# Minibinder mutations against an actinomycete SCP orthologue domain

The target was a bacterial SCP orthologue domain-containing protein from Actinomycetes.

Target sequence: MRDAVRVLLGALADLAPGRSVEVRVPPYGAIQCVAGPRHTRGTPPNVIETDPRTWIDLATGRSSWADAVNSGRVRASGNRADLTPYLPLAGRTPTAGAAGEA

Starting binder sequence: SFAGMMSGENFTEEEAREFMRRNRPVFERFERRMRRLRTEEEIEAFAREFVRVNSEMGPSANLIMSLAVVAARVIEDPAIRRQVLIYLVIYAYQ

This is the structural model for those sequences.
């Protein structure tokens, strides 16, 4: 389970590089991801926390983001704490093309 | 055996190398195929077959670590490498 969690967290960080959102999957890891403005003074940080099984299910498409949040299996806080655009991870490419080809 | 691997029992890198050495002809075939992967369809088909073949080799297989070691060596494109590992988890975690 540890290796699967870490592989999938690394994939998210590569797919959506940035520092606007922190994703925590204790005890196995955490990453920062998602392009956009860095956390600004006076606003809550964007933090997502979930358990290892829920993370694997989201990343592989066995659970939807909405279901995981609504069931309390994901705790998301902050205005940008929404991974819907990036899940499931399979079949998605980095948004590097947006840098000049979008 | 896949349930055991996905429940937190993992090879060390050295155990993965030893497993691959014992099963060299199988892994050499998969290595050649990995070097040619280009499309998502090819990557998915590769991952599905790799999981199936390794489930037949016995319960001691650590698919994620073994494939990560090989992929790091033979796949130069990091996007392809990531997709291989993602599809591996999809099929191994079923």

No experiment stands behind these structures or binding outcomes; all are computed predictions.

## Binder helix 6

Candidate 1 carried Val89Leu, and the predicted outcome for target engagement was a loss. In the starting design, binder Val89 lay against Ala4 and Leu8 in the target's first helix. With leucine, the binder could not be placed reliably. Leucine is just as hydrophobic but longer and branched farther from the backbone, so its shape may have fitted poorly. The starting sequence remained the working design.

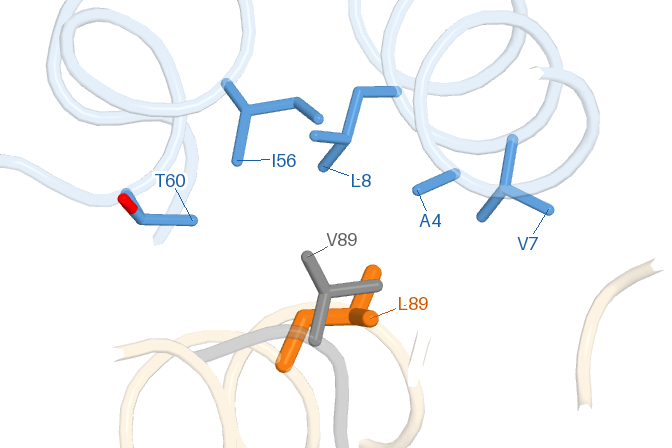
Val89Leu near target Ala4, Val7, Leu8, Ile56 and Thr60, with the old side chain gray, the new one orange and target residues blue. Throughout, dashed lines are the polar contacts of just the one model drawn; the text goes by what most predictions agree on, which may be fewer bonds.

Candidate 2 combined Met5Tyr, Arg82Lys and Tyr93Phe, and was predicted to bind worse than the working design. Binder Met5 had made no persistent target contact. Arg82 had rested on target Ala11 and Asp14, forming a salt bridge with the latter, and Tyr93 had touched target Ile56. The variant had no dependable pose. Lysine keeps the charge but offers fewer hydrogen-bonding geometries, and phenylalanine lacks tyrosine's hydroxyl, but no single mutation could be blamed. All three were dropped.

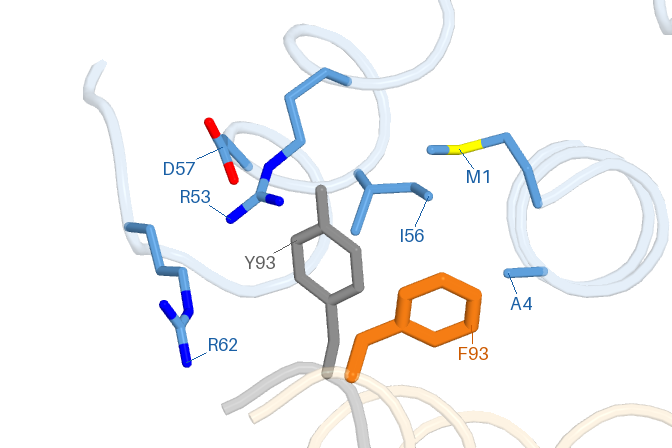
Tyr93Phe with target Met1, Ala4, Arg53, Ile56, Asp57 and Arg62.

Candidate 3 introduced Tyr87Ile, and its predicted affinity sank below that of the working design. Binder Tyr87 had leaned on Ala90 in a target loop, whereas isoleucine held no lasting contact, perhaps for lack of reach. The pose shifted and binder Met65 met target Asp3. Meanwhile, binder Ile64 left Ala4, Arg82 stopped packing against Asp14, and Gln83 lost its hydrogen bond to the target's Arg92 backbone. Tyr87 was kept.

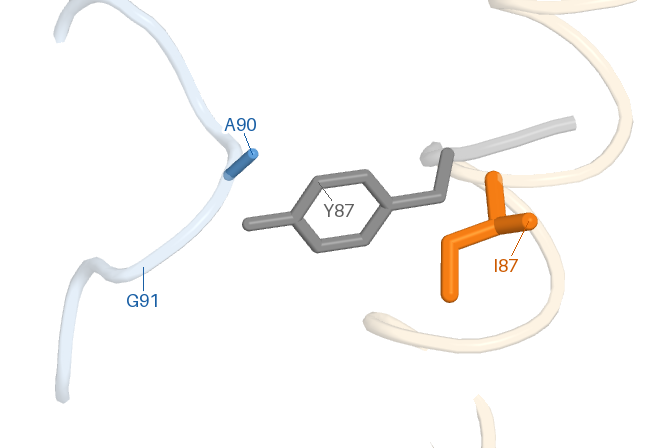
Tyr87Ile beside target Ala90 and Gly91.

## Around the target's first helix

Candidate 4 carried Ile64Gln and, according to the prediction, bound far worse than the working design. Ile64, in binder helix 5, had sat against target Ala4; with glutamine, no reliable complex emerged. A polar amide is a poor partner for alanine's methyl group, although the mutation could also have disturbed the binder's own hydrophobic packing. It was discarded.

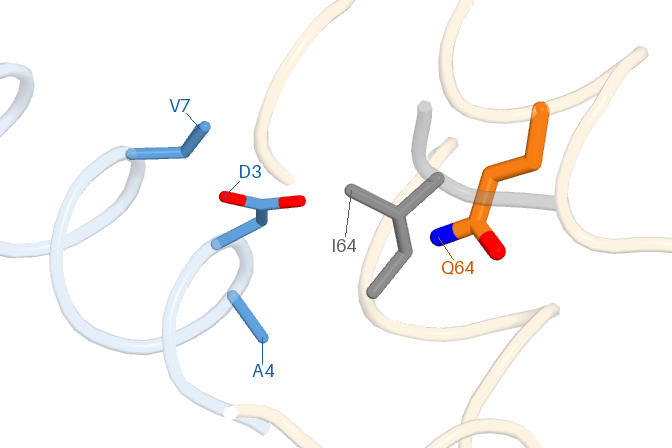
Ile64Gln with target Asp3, Ala4 and Val7.

Candidate 5 placed Asn10His in a binder loop, and predicted affinity decreased. Neither asparagine nor histidine held a consistent target contact. Elsewhere, binder Arg82 gained a hydrogen bond to the target's Arg92 backbone but no longer packed against Asp14, and binder Ile64 lost Ala4. Any effect seemed indirect, as the contacts at position 10 did not explain it. Asn10 stayed.

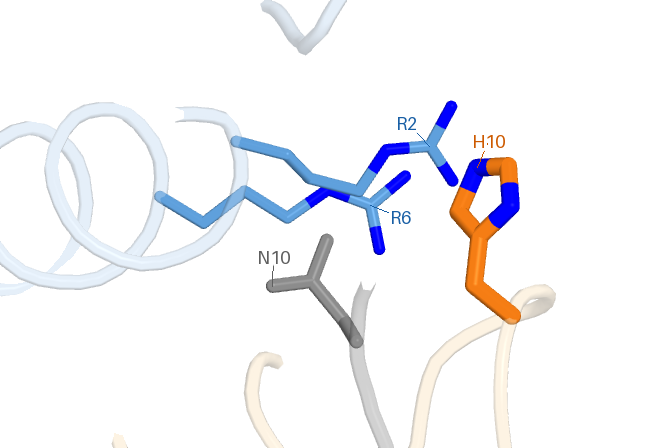
Asn10His near target Arg2 and Arg6, with the old binder laid onto the new pose.

Candidate 6 carried Val89Ile, and the modelled interaction kept about the strength of the working design. Isoleucine retained valine's contacts with target Ala4 and Leu8 and also reached Val7. Binder Ile64 lost Ala4, and Gln83 lost its bond to the target's Arg92 backbone. Unlike leucine, isoleucine shares valine's branching at the beta carbon, which may explain why it was tolerated. With no clear gain, Val89 was retained.

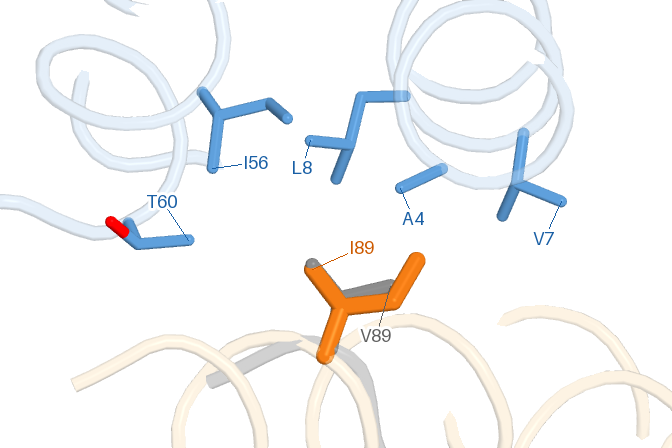
Val89Ile among target Ala4, Val7, Leu8, Ile56 and Thr60.

## Binder helices 4 to 6, from target Val7 to the tail

Candidate 7 combined Glu56Arg, Ala61Ser and Ile90Trp, and the predicted outcome for target engagement was an improvement. Binder positions 56 (helix 4) and 61 (helix 5) had no sustained target contact before or after. Ile90 had touched target Thr60; the larger tryptophan also covered Arg62, Thr93 and Pro94, and its backbone hydrogen-bonded to Arg62.

The pose moved. Binder Glu40 formed a salt bridge with target Arg92, Met65 met Asp3, and Arg82 reached Leu15. Packing was lost between binder Ile64 and Ala4, Arg82 and Asp14, and Ile86 and Ala11. The broad ring was a possible contributor, but the mutations were not separated here. All three entered the working design.

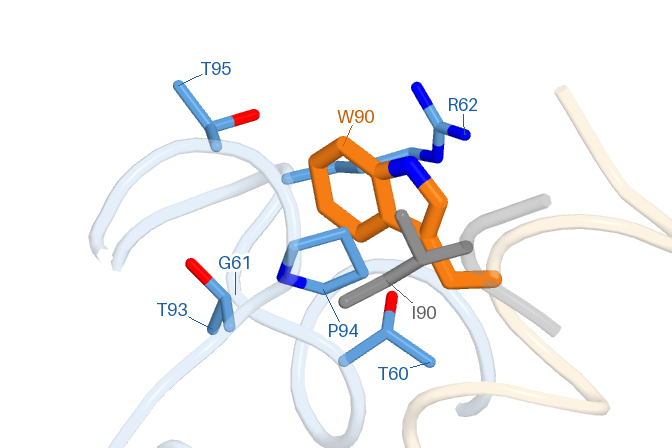
Ile90Trp with target Thr60, Gly61, Arg62, Thr93, Pro94 and Thr95, the old binder laid onto the new pose.

Candidate 8, Leu85Asp, was expected to bind far worse than the new working design. Leu85, in binder helix 6, had rested on target Val7, and the aspartate variant found no trustworthy pose. A carboxylate against this nonpolar surface would give up water without gaining a partner, a plausible cause of the loss. Aspartate was not adopted.

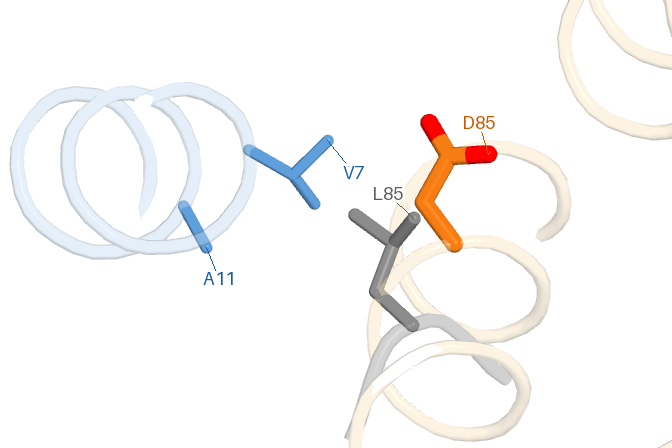
Leu85Asp facing target Val7 and Ala11.

Candidate 9 introduced Trp90Val, and its predicted affinity fell far below that of the working design. Valine kept target Thr60 but lost the packing with Arg62, Thr93 and Pro94, along with the backbone hydrogen bond to Arg62. Neighboring binder Val89 traded target Thr60 for Val7. Valine may have been too short to fill the space beside Thr60 in this pose. Trp90 remained for the next candidate.

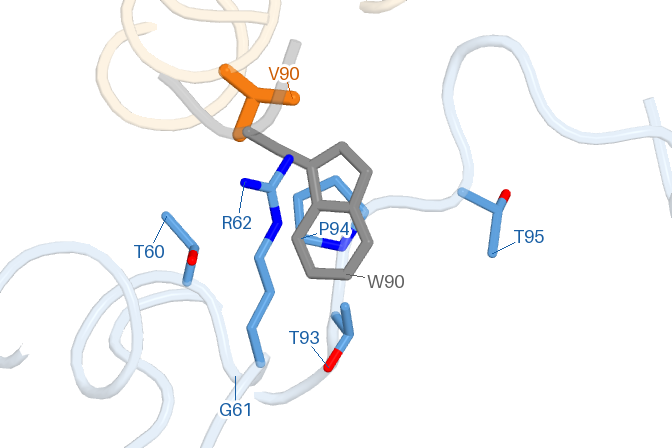
Trp90Val with target Thr60, Gly61, Arg62, Thr93, Pro94 and Thr95.

Candidate 10 carried Ile86Pro and was predicted to bind far worse than the working design. Binder Ile86 had nestled against target Thr60, Leu89 and Ala90, while the proline variant could not be positioned with confidence. Proline lacks the backbone NH needed within a helix, so it probably distorted helix 6 as well as removing a hydrophobic contact. It was rejected.

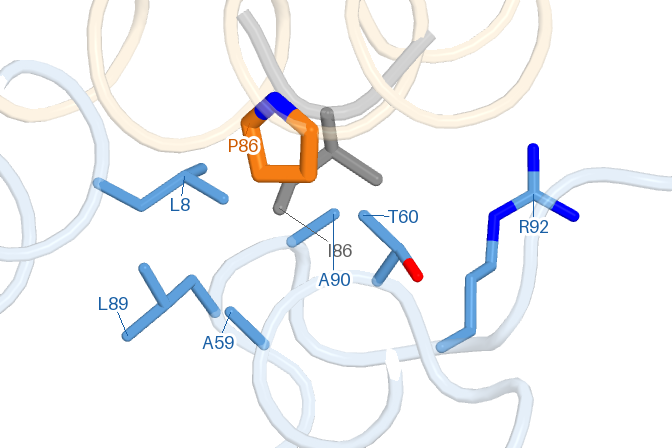
Ile86Pro among target Leu8, Ala59, Thr60, Leu89, Ala90 and Arg92.

Candidate 11 brought together Glu9His, Glu44Met and Ile86Leu, and predicted affinity decreased. Binder loop residue Glu9 had only grazed target Arg2, and histidine made no stable contact. In helix 4, Glu44 had formed a salt bridge with target Arg92; methionine touched Ala98 instead. Leu86 kept target Thr60 and Ala90 but exchanged Leu89 for Pro94. Binder Met65 gained Val7, and Arg82 lost Ala11. The missing charges or altered packing could have mattered, but their effects were inseparable. None of the mutations was kept.

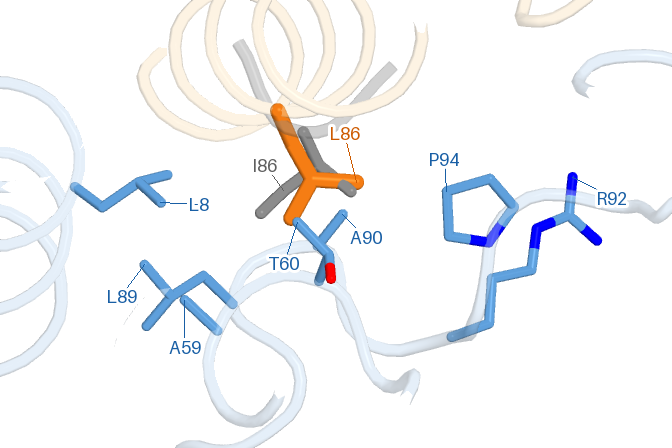
Ile86Leu with target Leu8, Ala59, Thr60, Leu89, Ala90, Arg92 and Pro94.

## Helix 6 along target Asp14, Val7 and Thr60

Candidate 12 carried Arg81Tyr, and the modelled interaction lost a great deal of strength. In the working design, binder Arg81 had formed a salt bridge with target Asp14. The tyrosine variant gave no reliable placement. A neutral, rigid ring cannot reproduce that charge pairing and may also have crowded the site. Arg81 was retained.

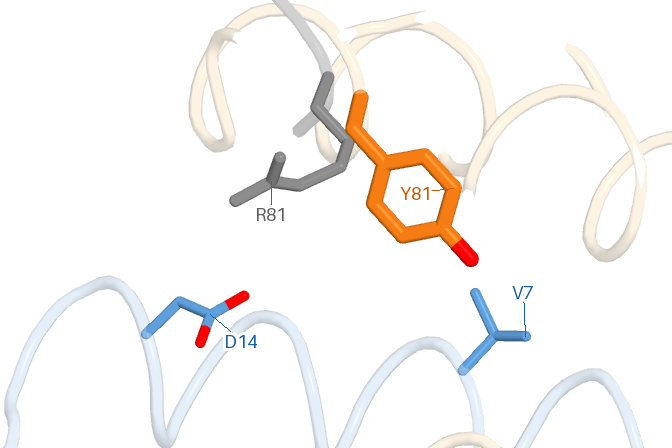
Arg81Tyr near target Val7 and Asp14, with the variant laid onto the earlier design's pose.

Candidate 13 introduced Val89Asn, and the predicted outcome for target engagement was a large loss. Binder Val89 had been seated against target Ala4, Leu8 and Thr60; with asparagine, the pose was uncertain. Its amide probably suited this largely nonpolar patch poorly. Together with the leucine and isoleucine results, this suggested a need for both hydrophobicity and beta branching. Val89 stayed.

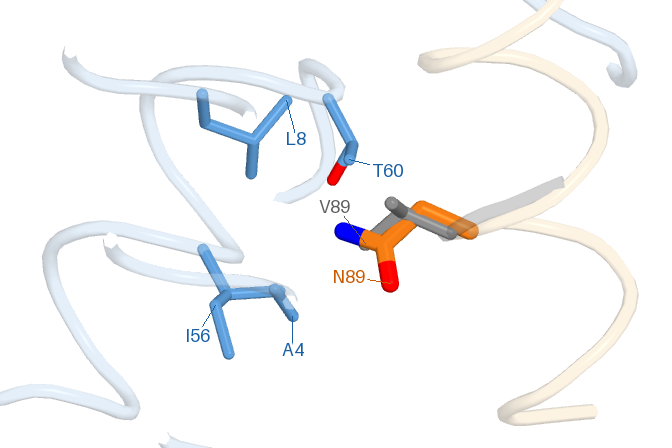
Val89Asn with target Ala4, Leu8, Ile56 and Thr60, the variant laid onto the earlier design's pose.

Candidate 14, Leu85Gly, was predicted to bind far better than the working design. Where binder Leu85 had pressed on target Val7, glycine only brushed it. The pose shifted, bringing binder Asn62 against target Met1 with a hydrogen bond to its backbone. Binder Ser66 hydrogen-bonded to target Asp3, which Met65 left.

Glycine usually destabilizes helices, but removing the side chain may have let the binder settle closer to the target's N-terminus. Unlike aspartate, it made room without putting a charge beside Val7. Gly85 joined the working design.

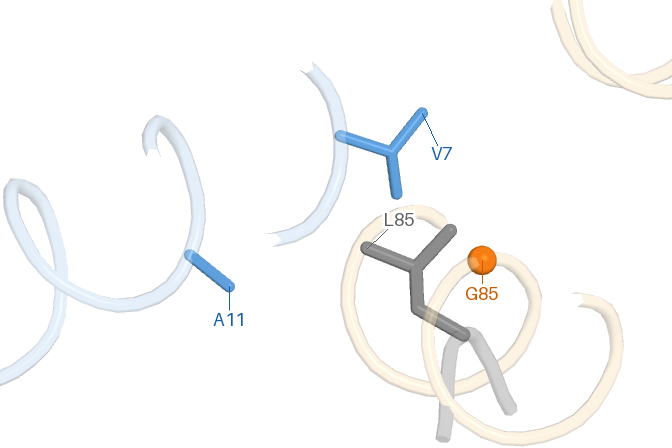
Leu85Gly opposite target Val7 and Ala11.

Candidate 15 reverted position 90 with Trp90Ile, and its predicted affinity rose above that of the working design. Isoleucine kept target Thr60 but gave up Arg62, Pro94 and the backbone hydrogen bond. The pose shifted again, and the backbone of binder Phe11 hydrogen-bonded to target Arg2. Binder Glu40 and Glu44 lost their salt bridges with Arg92, and Ile86 left Leu8.

Tryptophan's wider reach therefore appeared dispensable with Gly85 present. Isoleucine and valine both touched only Thr60, so contacts alone did not explain their opposite outcomes; the extra carbon or the different background may have mattered. Ile90 was carried forward.

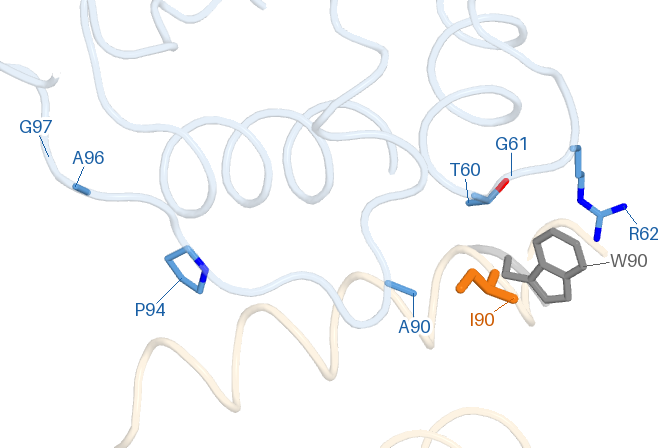
Trp90Ile with target Thr60, Gly61, Arg62, Ala90, Pro94, Ala96 and Gly97.

Candidate 16 carried Arg82His and, according to the prediction, bound about as well as the working design. Histidine preserved the binder's packing against target Ala11 and Asp14, replacing the salt bridge to Asp14 with a hydrogen bond. That polar contact apparently sufficed, perhaps helped by Arg81 next door. Arg82 was kept.

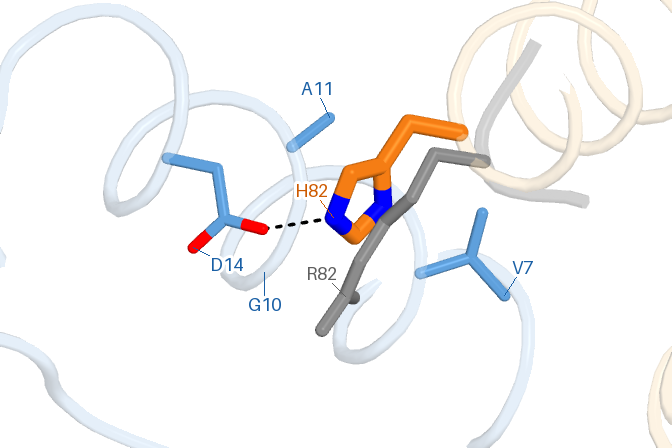
Arg82His with target Val7, Gly10, Ala11 and Asp14.

## The resulting interface

Candidate 15 was the best design overall, with a confidently modelled interface and far better predicted binding than the start. It differed from the starting sequence by Glu56Arg, Ala61Ser and Leu85Gly.

Final binder sequence: SFAGMMSGENFTEEEAREFMRRNRPVFERFERRMRRLRTEEEIEAFAREFVRVNSRMGPSSNLIMSLAVVAARVIEDPAIRRQVGIYLVIYAYQ

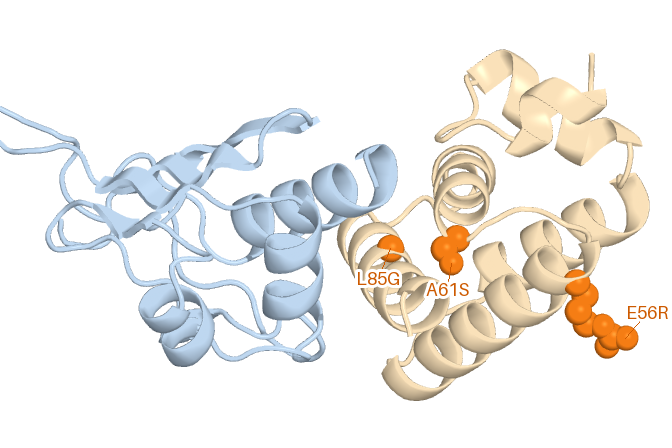
The whole final complex, with the target pale blue, the binder pale orange and side chains that differ from the start as orange spheres.

## What the target favored

The predictions favored a hydrophobic face on binder helix 6. Ile86 met target Ala11, Leu89 and Ala90, while Val89 met Ala4, Leu8 and Thr60, and Ile90 also touched Thr60. Tyr93 lay against target Met1, Ala4 and Ile56, its backbone hydrogen-bonded to Arg62. Position 89 suited valine or isoleucine. At position 90, isoleucine outdid tryptophan once Gly85 was present. Position 85, opposite target Val7, did best with no side chain.

Polar contacts flanked this face. Near target Asp14, the predictions favored arginine at binder position 81 and accepted arginine or histidine at 82. At the target's N-terminus, binder Asn62 hydrogen-bonded to the Met1 backbone, Ser66 to Asp3 and the Phe11 backbone to Arg2, while Asn10 rested on Arg2 and Met65 on Ala4.

In the backgrounds tested, the predictions most strongly disfavored polar or charged replacements at binder positions 64, 85 and 89, proline at 86, tyrosine at 81 and valine at 90. Leucine at 89, isoleucine at 87 and histidine at 10 also fared worse. A close fit along the target's first helix appeared to matter more than extra contacts with its C-terminal tail.